Side-chain swaps in a minibinder against a Roseivirga TraB family protein

The binder covered a largely helical surface on a TraB family protein from Roseivirga, where a nonpolar patch lay among charged side chains and neighboring loops. All structures and binding outcomes described here were computational estimates, and none was measured.

Target sequence: MSSKVIVLGTMHVSEGECNASSLLQIVHEISPNTIYFEASEIKYPQMLKAVDYFNTPEIQVLRKIEKESAIGIKPVDLDDDPFDGRLEAMLELFPRHVPDYEYASLIQRNEAIRLGFGFLNSSDNDKINSDKAAMERIFIDKVQDKFIKKTYSEWLEWNDLRENIWISKIHEHILKMRADKTMLIIGSAHRIRLKEKVSKLKFLDQSIPDWEFNYFG

Starting binder sequence: MLTKKRFKKLQKLLKEQKKEFEEMREKVEKIPPNFEDIPKAFKEYRKYRAARRKLKRIIREIIREELEE

Folding the sequences together gives this model.
Amino acid sequence: MSSKVIVLGTMHVSEGECNASSLLQIVHEISPNTIYFEASEIKYPQMLKAVDYFNTPEIQVLRKIEKESAIGIKPVDLDDDPFDGRLEAMLELFPRHVPDYEYASLIQRNEAIRLGFGFLNSSDNDKINSDKAAMERIFIDKVQDKFIKKTYSEWLEWNDLRENIWISKIHEHILKMRADKTMLIIGSAHRIRLKEKVSKLKFLDQSIPDWEFNYFG
Amino acid sequence: MLTKKRFKKLQKLLKEQKKEFEEMREKVEKIPPNFEDIPKAFKEYRKYRAARRKLKRIIREIIREELEE
Repeated sequence: MSSKVIVLGTMHVSEGECNASSLLQIVHEISPNTIYFEASEIKYPQMLKAVDYFNTPEIQVLRKIEKESAIGIKPVDLDDDPFDGRLEAMLELFPRHVPDYEYASLIQRNEAIRLGFGFLNSSDNDKINSDKAAMERIFIDKVQDKFIKKTYSEWLEWNDLRENIWISKIHEHILKMRADKTMLIIGSAHRIRLKEKVSKLKFLDQSIPDWEFNYFG
Repeated sequence: MLTKKRFKKLQKLLKEQKKEFEEMREKVEKIPPNFEDIPKAFKEYRKYRAARRKLKRIIREIIREELEE
């Protein structure tokens, strides 16, 4: 009997059908014994305390679970990023200078508002995220600026490192705690890369936990 | 007393930083989508994001001071 990791993609805003009440209902339906969360061990307690400052559906649900449930919560992300603000500025480039990127983002946001977490965890959203990544690469190739290109490649490498660390920490924690049914809450843009990474690991070692990306069908 | 003095200083900083943020936001909003000098646009986005981070930091500190009262 293998342990299970149900991946739940989010978009970090409370709007329409993407809200804390809906997310809490999903957590109760899954009934995991552990939730892995995209925050560092240092930052997570700060997010819990600063209720007026951190208001994503994710943290609202996790605050309630911490108070009212036996479900374990394990932050799995790395601490400090290496970008010193460069990342946010680079991310302004795509929607501001690639109109199709902005359009894809608007569609994505509107569908998430209308359809909620089911959409965020769908193949349709995975395709939108994949298309946006392709537009980023095309734009970066055209820019012909070494500093911007370096920032982009460092961002890709940083995400790759984070995703590998998440998998490693989750597998180690599942073995240690003998966790049967778990849940990973992350930004939905990571789903495709995680799916690819887990698939490669499963090919090499069939005994790893079963990662479920299609909980909503 | 120390908390009151720090809170008043933070509110003054908030007013000053909000003005800087608004000026940077207005600047970056004038950059058209087809602007060709992307490295120059990137420098302006860095200034804008830096102003935004400073503003958020001040707001966090004010919230922390209010919770202690």

The 69-residue binder had two helices joined by a loop, and the second helix supplied most of the starting contacts. Each variant was built on and compared with the reference, meaning the best design up to that point. All swaps were in the binder.

P32→V/Y48→F/R53→A was a much poorer predicted binder than the starting design. The original residues had only grazed the target: P32 at H97, Y48 at E92 and R96, and R53 at D84, G85 and E88. The variant could not be placed reliably, and such light contacts did not explain why.

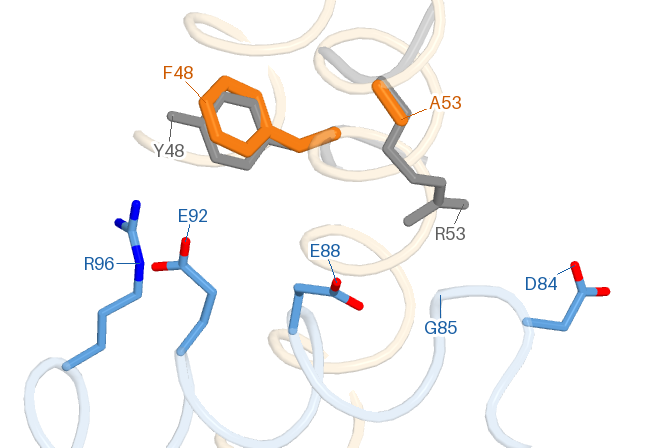
R53→A and Y48→F overlaid on the reference pose near target D84, E88, E92 and R96, with old side chains gray, new ones orange and target residues blue. Here and below, any dashes link polar atoms that lie close in one sampled model; the description keeps to bonds found in a majority of the models.

With F42→K/R60→N, predicted binding was far weaker, and no dependable pose emerged. Binder F42 had nestled among target A89, M90, L93, F147 and I148, while binder R60 had hydrogen-bonded to target Y53. A charged lysine probably suited that nonpolar pocket badly, although the shorter asparagine may also have contributed.

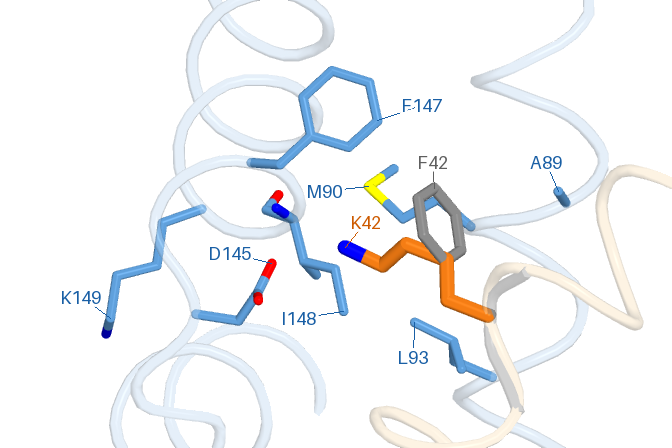
F42→K overlaid on the reference pose among target A89, M90, L93, F147 and I148.

Y48→S/R53→K was computed to be strongly unfavorable. It removed a ring near target E92 and R96 but kept the positive charge near target D84 and E88. Both original contacts had been marginal, leaving the lack of a settled pose unexplained.

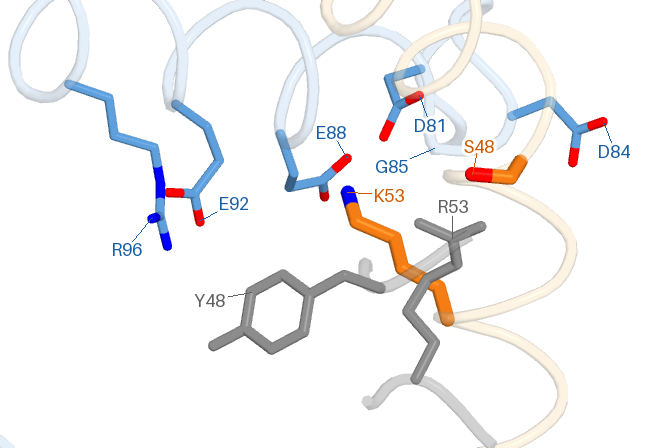
Y48→S and R53→K overlaid on the reference pose near target D84, E88, E92 and R96.

F35→Y/F42→V gave much weaker predicted binding, with no trustworthy placement. Binder F35 had merely brushed target H97, whereas binder F42 had occupied the nonpolar pocket. Valine is hydrophobic but small, and may have left that space underfilled.

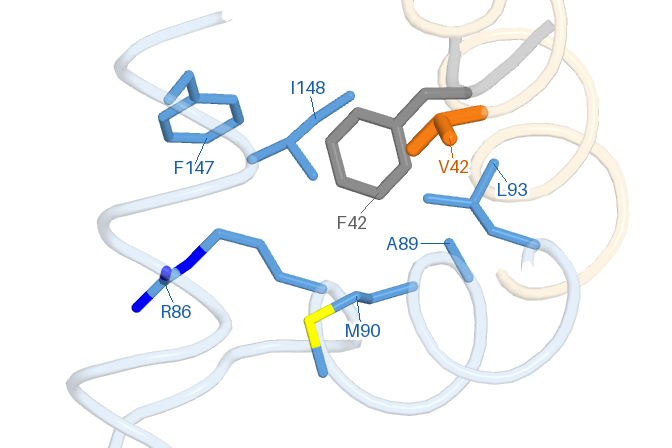
F42→V overlaid on the reference pose among target A89, M90, L93, F147 and I148.

E29→R/A41→R/F42→M was a far poorer predicted binder, and its pose was uncertain. The swaps reversed the charge that had paired with target R96, added a bulky cation near target H97 and replaced the pocket's ring with a flexible chain. Any of these could have been responsible.

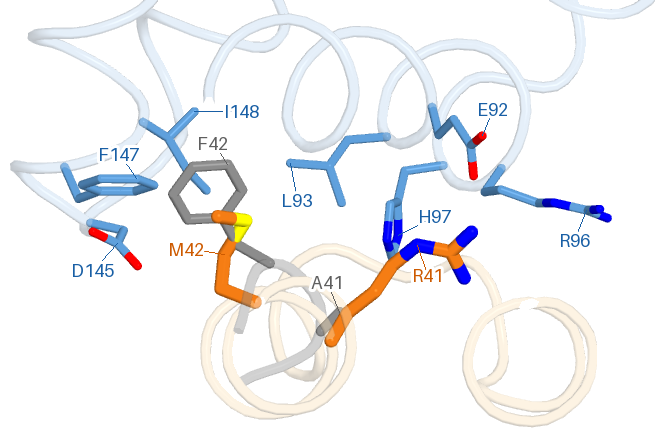
F42→M and A41→R with target L93, R96, H97, F147 and I148.

R46→F/E66→D was computed to be favorable and became the reference. Binder R46 had lain against target A89 and F147, and the phenylalanine rested on target G85, R86 and A89. A flat, uncharged ring plausibly fitted this edge of the nonpolar patch better. Binder R49 and R53 also gained salt bridges to target E88, although R49 left target A89. Position 66 had no steady contact before or after, so F46 was the likelier cause, but it was not tested alone.

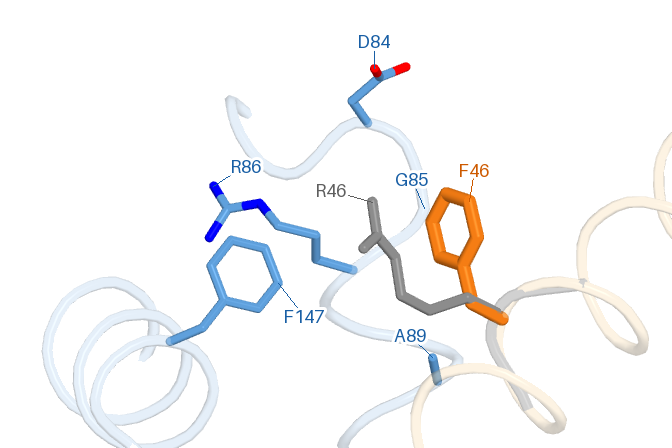
R46→F with target G85, R86, A89 and F147.

For P33→D/A41→K, predicted binding was much weaker than for the new reference, and no reliable pose was found. The backbone of binder P33 had hydrogen-bonded to target H97, which binder A41 had just reached. Removing proline may have loosened the loop, and lysine may have been unwelcome near target R96.

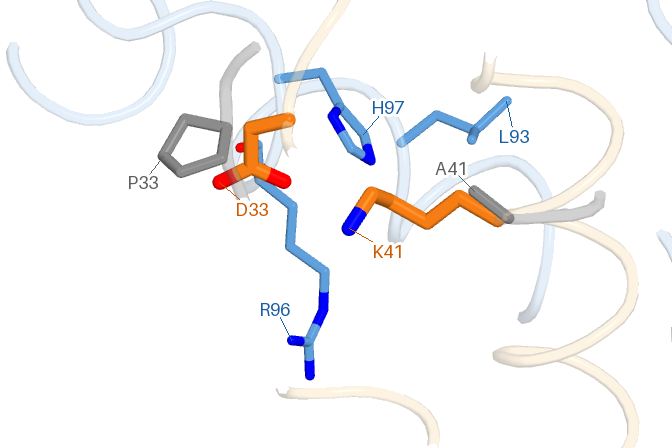
P33→D and A41→K overlaid on the reference pose near target L93, R96 and H97.

P33→D/P39→V/A50→K was computed to be highly unfavorable. Binder D33 kept the backbone bond to target H97, binder V39 stayed against target D145, and binder K50 added a salt bridge to target D84. Elsewhere, binder R53 gained a bridge to target D81, but binder E29, Y45 and F46 lost contact with target R96, H97 and A89, respectively. The added ion pairs apparently did not compensate.

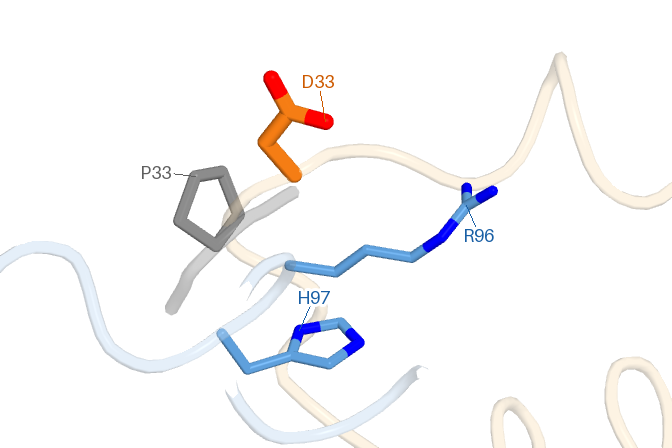
P33→D with target R96 and H97.

I31→H/P33→L/I38→L produced a much poorer predicted binder without a well-defined pose. Binder I31 and P33 had bordered target H97, and binder I38 had fitted against target L93, H97, F139 and V143. Leucine branches differently from isoleucine and may have fitted less well, but the loop swaps could equally have mattered.

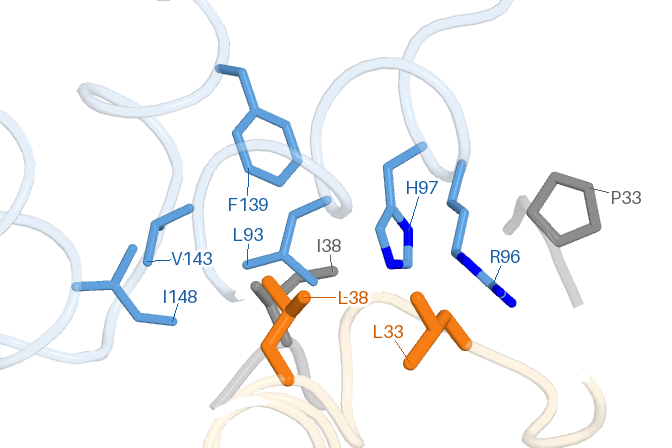
I38→L and P33→L with target L93, H97, F139 and V143.

Under P33→D/Y45→L, predicted binding was far weaker. Binder Y45 had spanned target A89, E92, L93, R96 and H97, hydrogen-bonding to the last, whereas leucine reached only A89, E92 and R96. Binder D33 lost the backbone bond to target H97, and binder E29 lost its bridge to target R96. Binder F46 shifted from target A89 to F147. Either swap could have loosened this end of the interface.

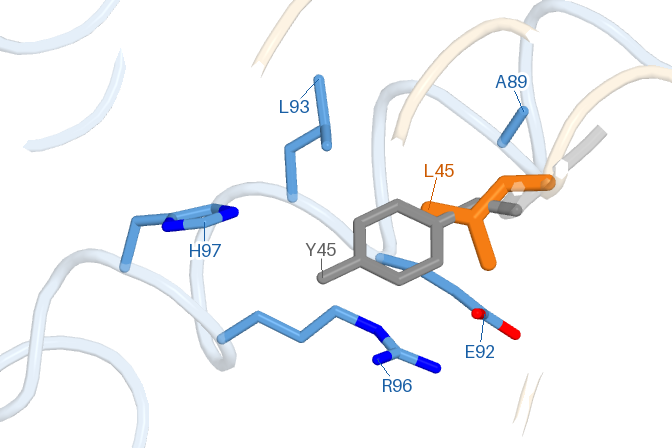
Y45→L with target A89, E92, L93, R96 and H97.

I31→M/F42→E was computed to be very unfavorable and yielded no credible pose. Binder I31 had made only glancing contact with target H97. The likelier problem was glutamate in the nonpolar pocket, where burying a charge would be costly.

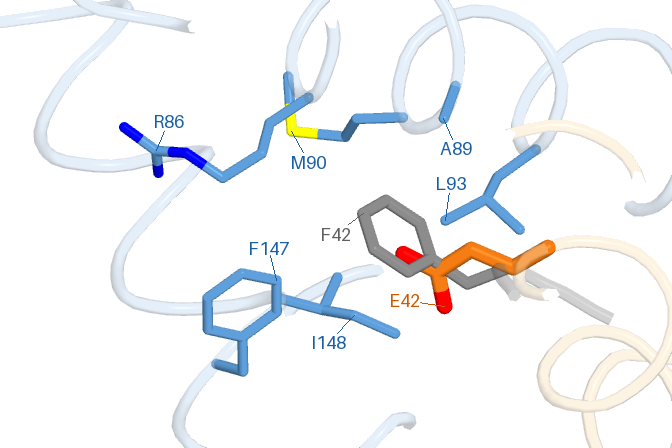
F42→E overlaid on the reference pose among target A89, M90, L93, F147 and I148.

N34→T/Y45→L/R53→K was a better predicted binder and replaced the reference. Binder T34 lightly met target H97, and binder L45 kept only target A89 and E92 from the tyrosine's contacts. Where binder R53 had engaged target E88, lysine lay along target D81, D84 and G85 and formed salt bridges with D81 and E88, a plausible fit to this acidic stretch. Farther away, binder M1, L2 and F7 gained contacts with target K49, A50 and D52, respectively, while binder E29 lost target R96 and binder I38 lost target L93.

No single swap could be credited. Y45→L and R53→K had each appeared in a much poorer predicted binder, so their effects seemed to depend on the accompanying changes.

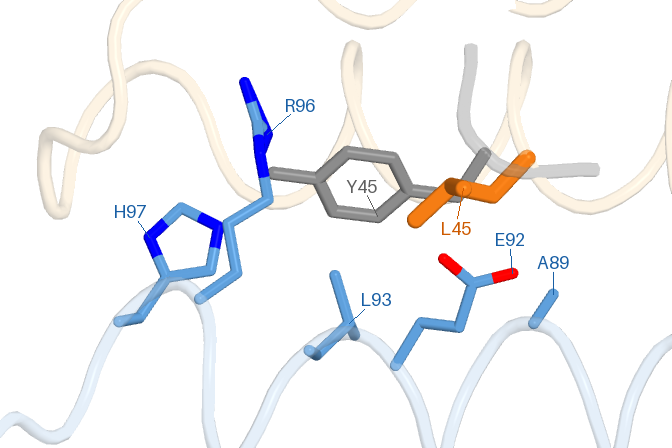
Y45→L with target A89, E92, L93, R96 and H97.

Q17→I/R49→Y weakened predicted binding relative to this reference. Position 17 made no lasting contact in either form. Tyrosine covered target G85, E88 and A89 as arginine had, but exchanged the salt bridge to target E92 for a hydrogen bond, suggesting that the charge was useful. The contacts of binder M1, L2 and F7 also disappeared.

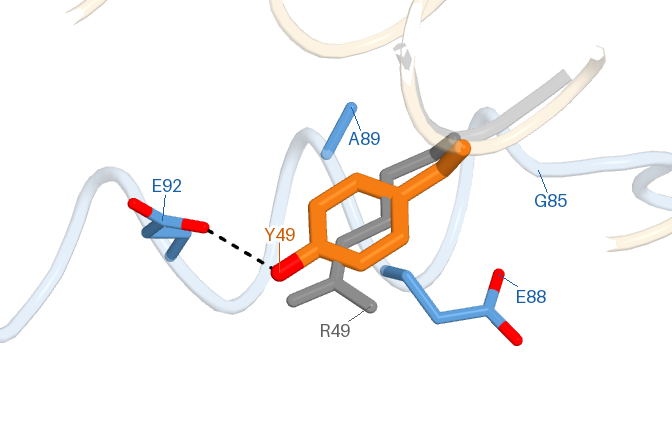
R49→Y with target G85, E88, A89 and E92.

K5→E/F7→R/E44→A was computed to be unfavorable. Positions 5 and 44 had no steady target contact. Binder F7 had leaned on target D52, but arginine scarcely reached it despite their opposite charges. Binder M1 lost its backbone bond to target K49, perhaps because the ring had helped seat the N-terminus.

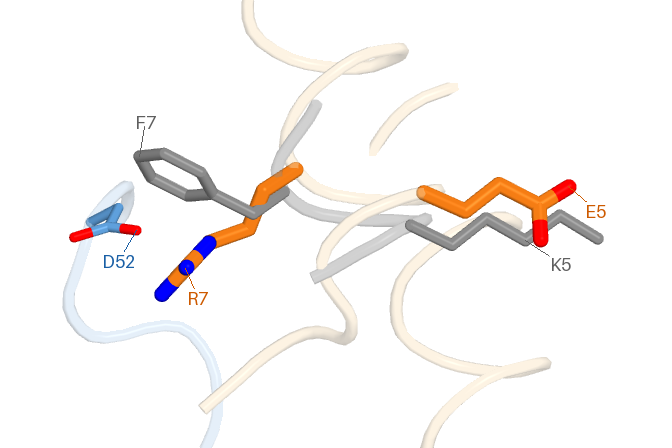
F7→R and K5→E with target D52.

P33→D/R52→A was a far poorer predicted binder. Aspartate formed a salt bridge with target R96, which proline had only skimmed, and position 52 had no steady contact either way. Binder M1 and L2 nevertheless lost their contacts, and binder K53 no longer lay against target D81. Proline may have mattered more for loop shape than for direct contact.

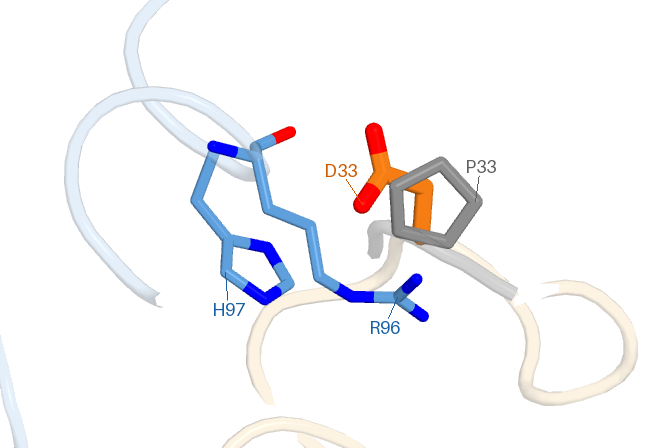
P33→D with target R96 and H97.

With A41→G/K56→Y/R60→F, predicted binding was weaker. Glycine gave up faint contacts with target L93, R96 and H97, while binder Y56 settled against target Y53 and F54. Binder F60 added contact with target M47 and F54 but lacked arginine's salt bridge to target D79 and side-chain hydrogen bond to target Q46. The binder loop gained backbone bonds to target R96, yet binder M1, L2 and F7 disengaged. The extra aromatic contact seemingly did not offset these losses.

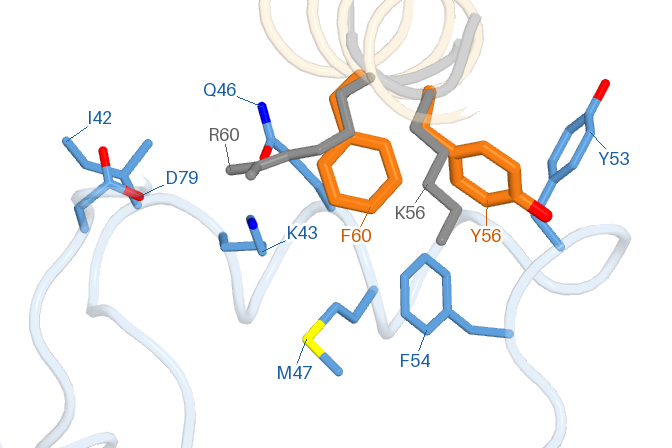
R60→F and K56→Y with target K43, Q46, M47, Y53, F54 and D79.

P33→S/P39→R/F46→D was computed to be strongly unfavorable, leaving no dependable pose. Binder P39 had rested on target D145, and binder F46 on target G85, R86 and F147. Aspartate would bring a negative charge near target D84 in place of a ring, though losing both prolines could also have altered the binder's shape.

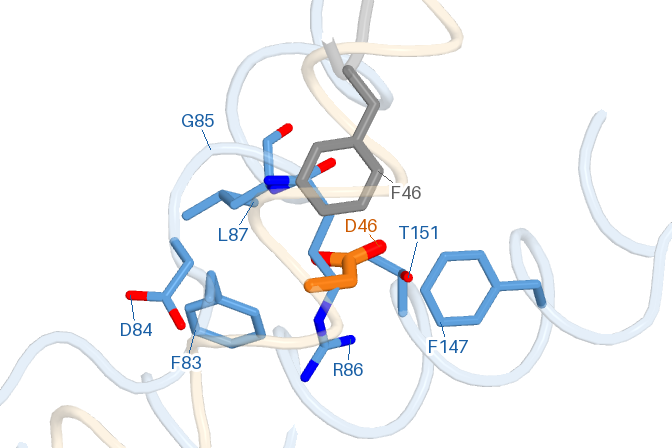
F46→D overlaid on the reference pose near target D84, G85, R86 and F147.

The best design overall carried N34→T/Y45→L/R46→F/R53→K/E66→D. It was a far better predicted binder than the start, with a confidently modelled interface.

Final binder sequence: MLTKKRFKKLQKLLKEQKKEFEEMREKVEKIPPTFEDIPKAFKELFKYRAARKKLKRIIREIIREDLEE

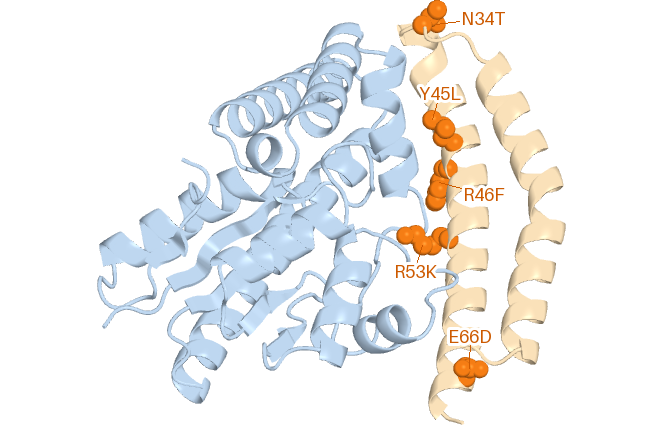
The whole final complex, with the target pale blue, the binder pale orange and side chains differing from the start as orange spheres.

The predictions favored a nonpolar core: binder F42 in the pocket of target A89, M90, L93, F147 and I148, flanked by binder I38, L45 and F46. Around it they favored positive side chains facing target acids, with binder R49 at E92, K53 at D81 and E88, and R60 at D79. Binder M1, L2 and F7 extended the interface to the target loop around A50, and binder D66 paired with target K49.

They argued against charged, smaller or flexible replacements for binder F42, and against trading binder R49 or R60 for aromatic rings. Every variant lacking binder P33 was also a much poorer predicted binder, even when it gained a salt bridge. Because the swaps always came in groups, these preferences remained inferences.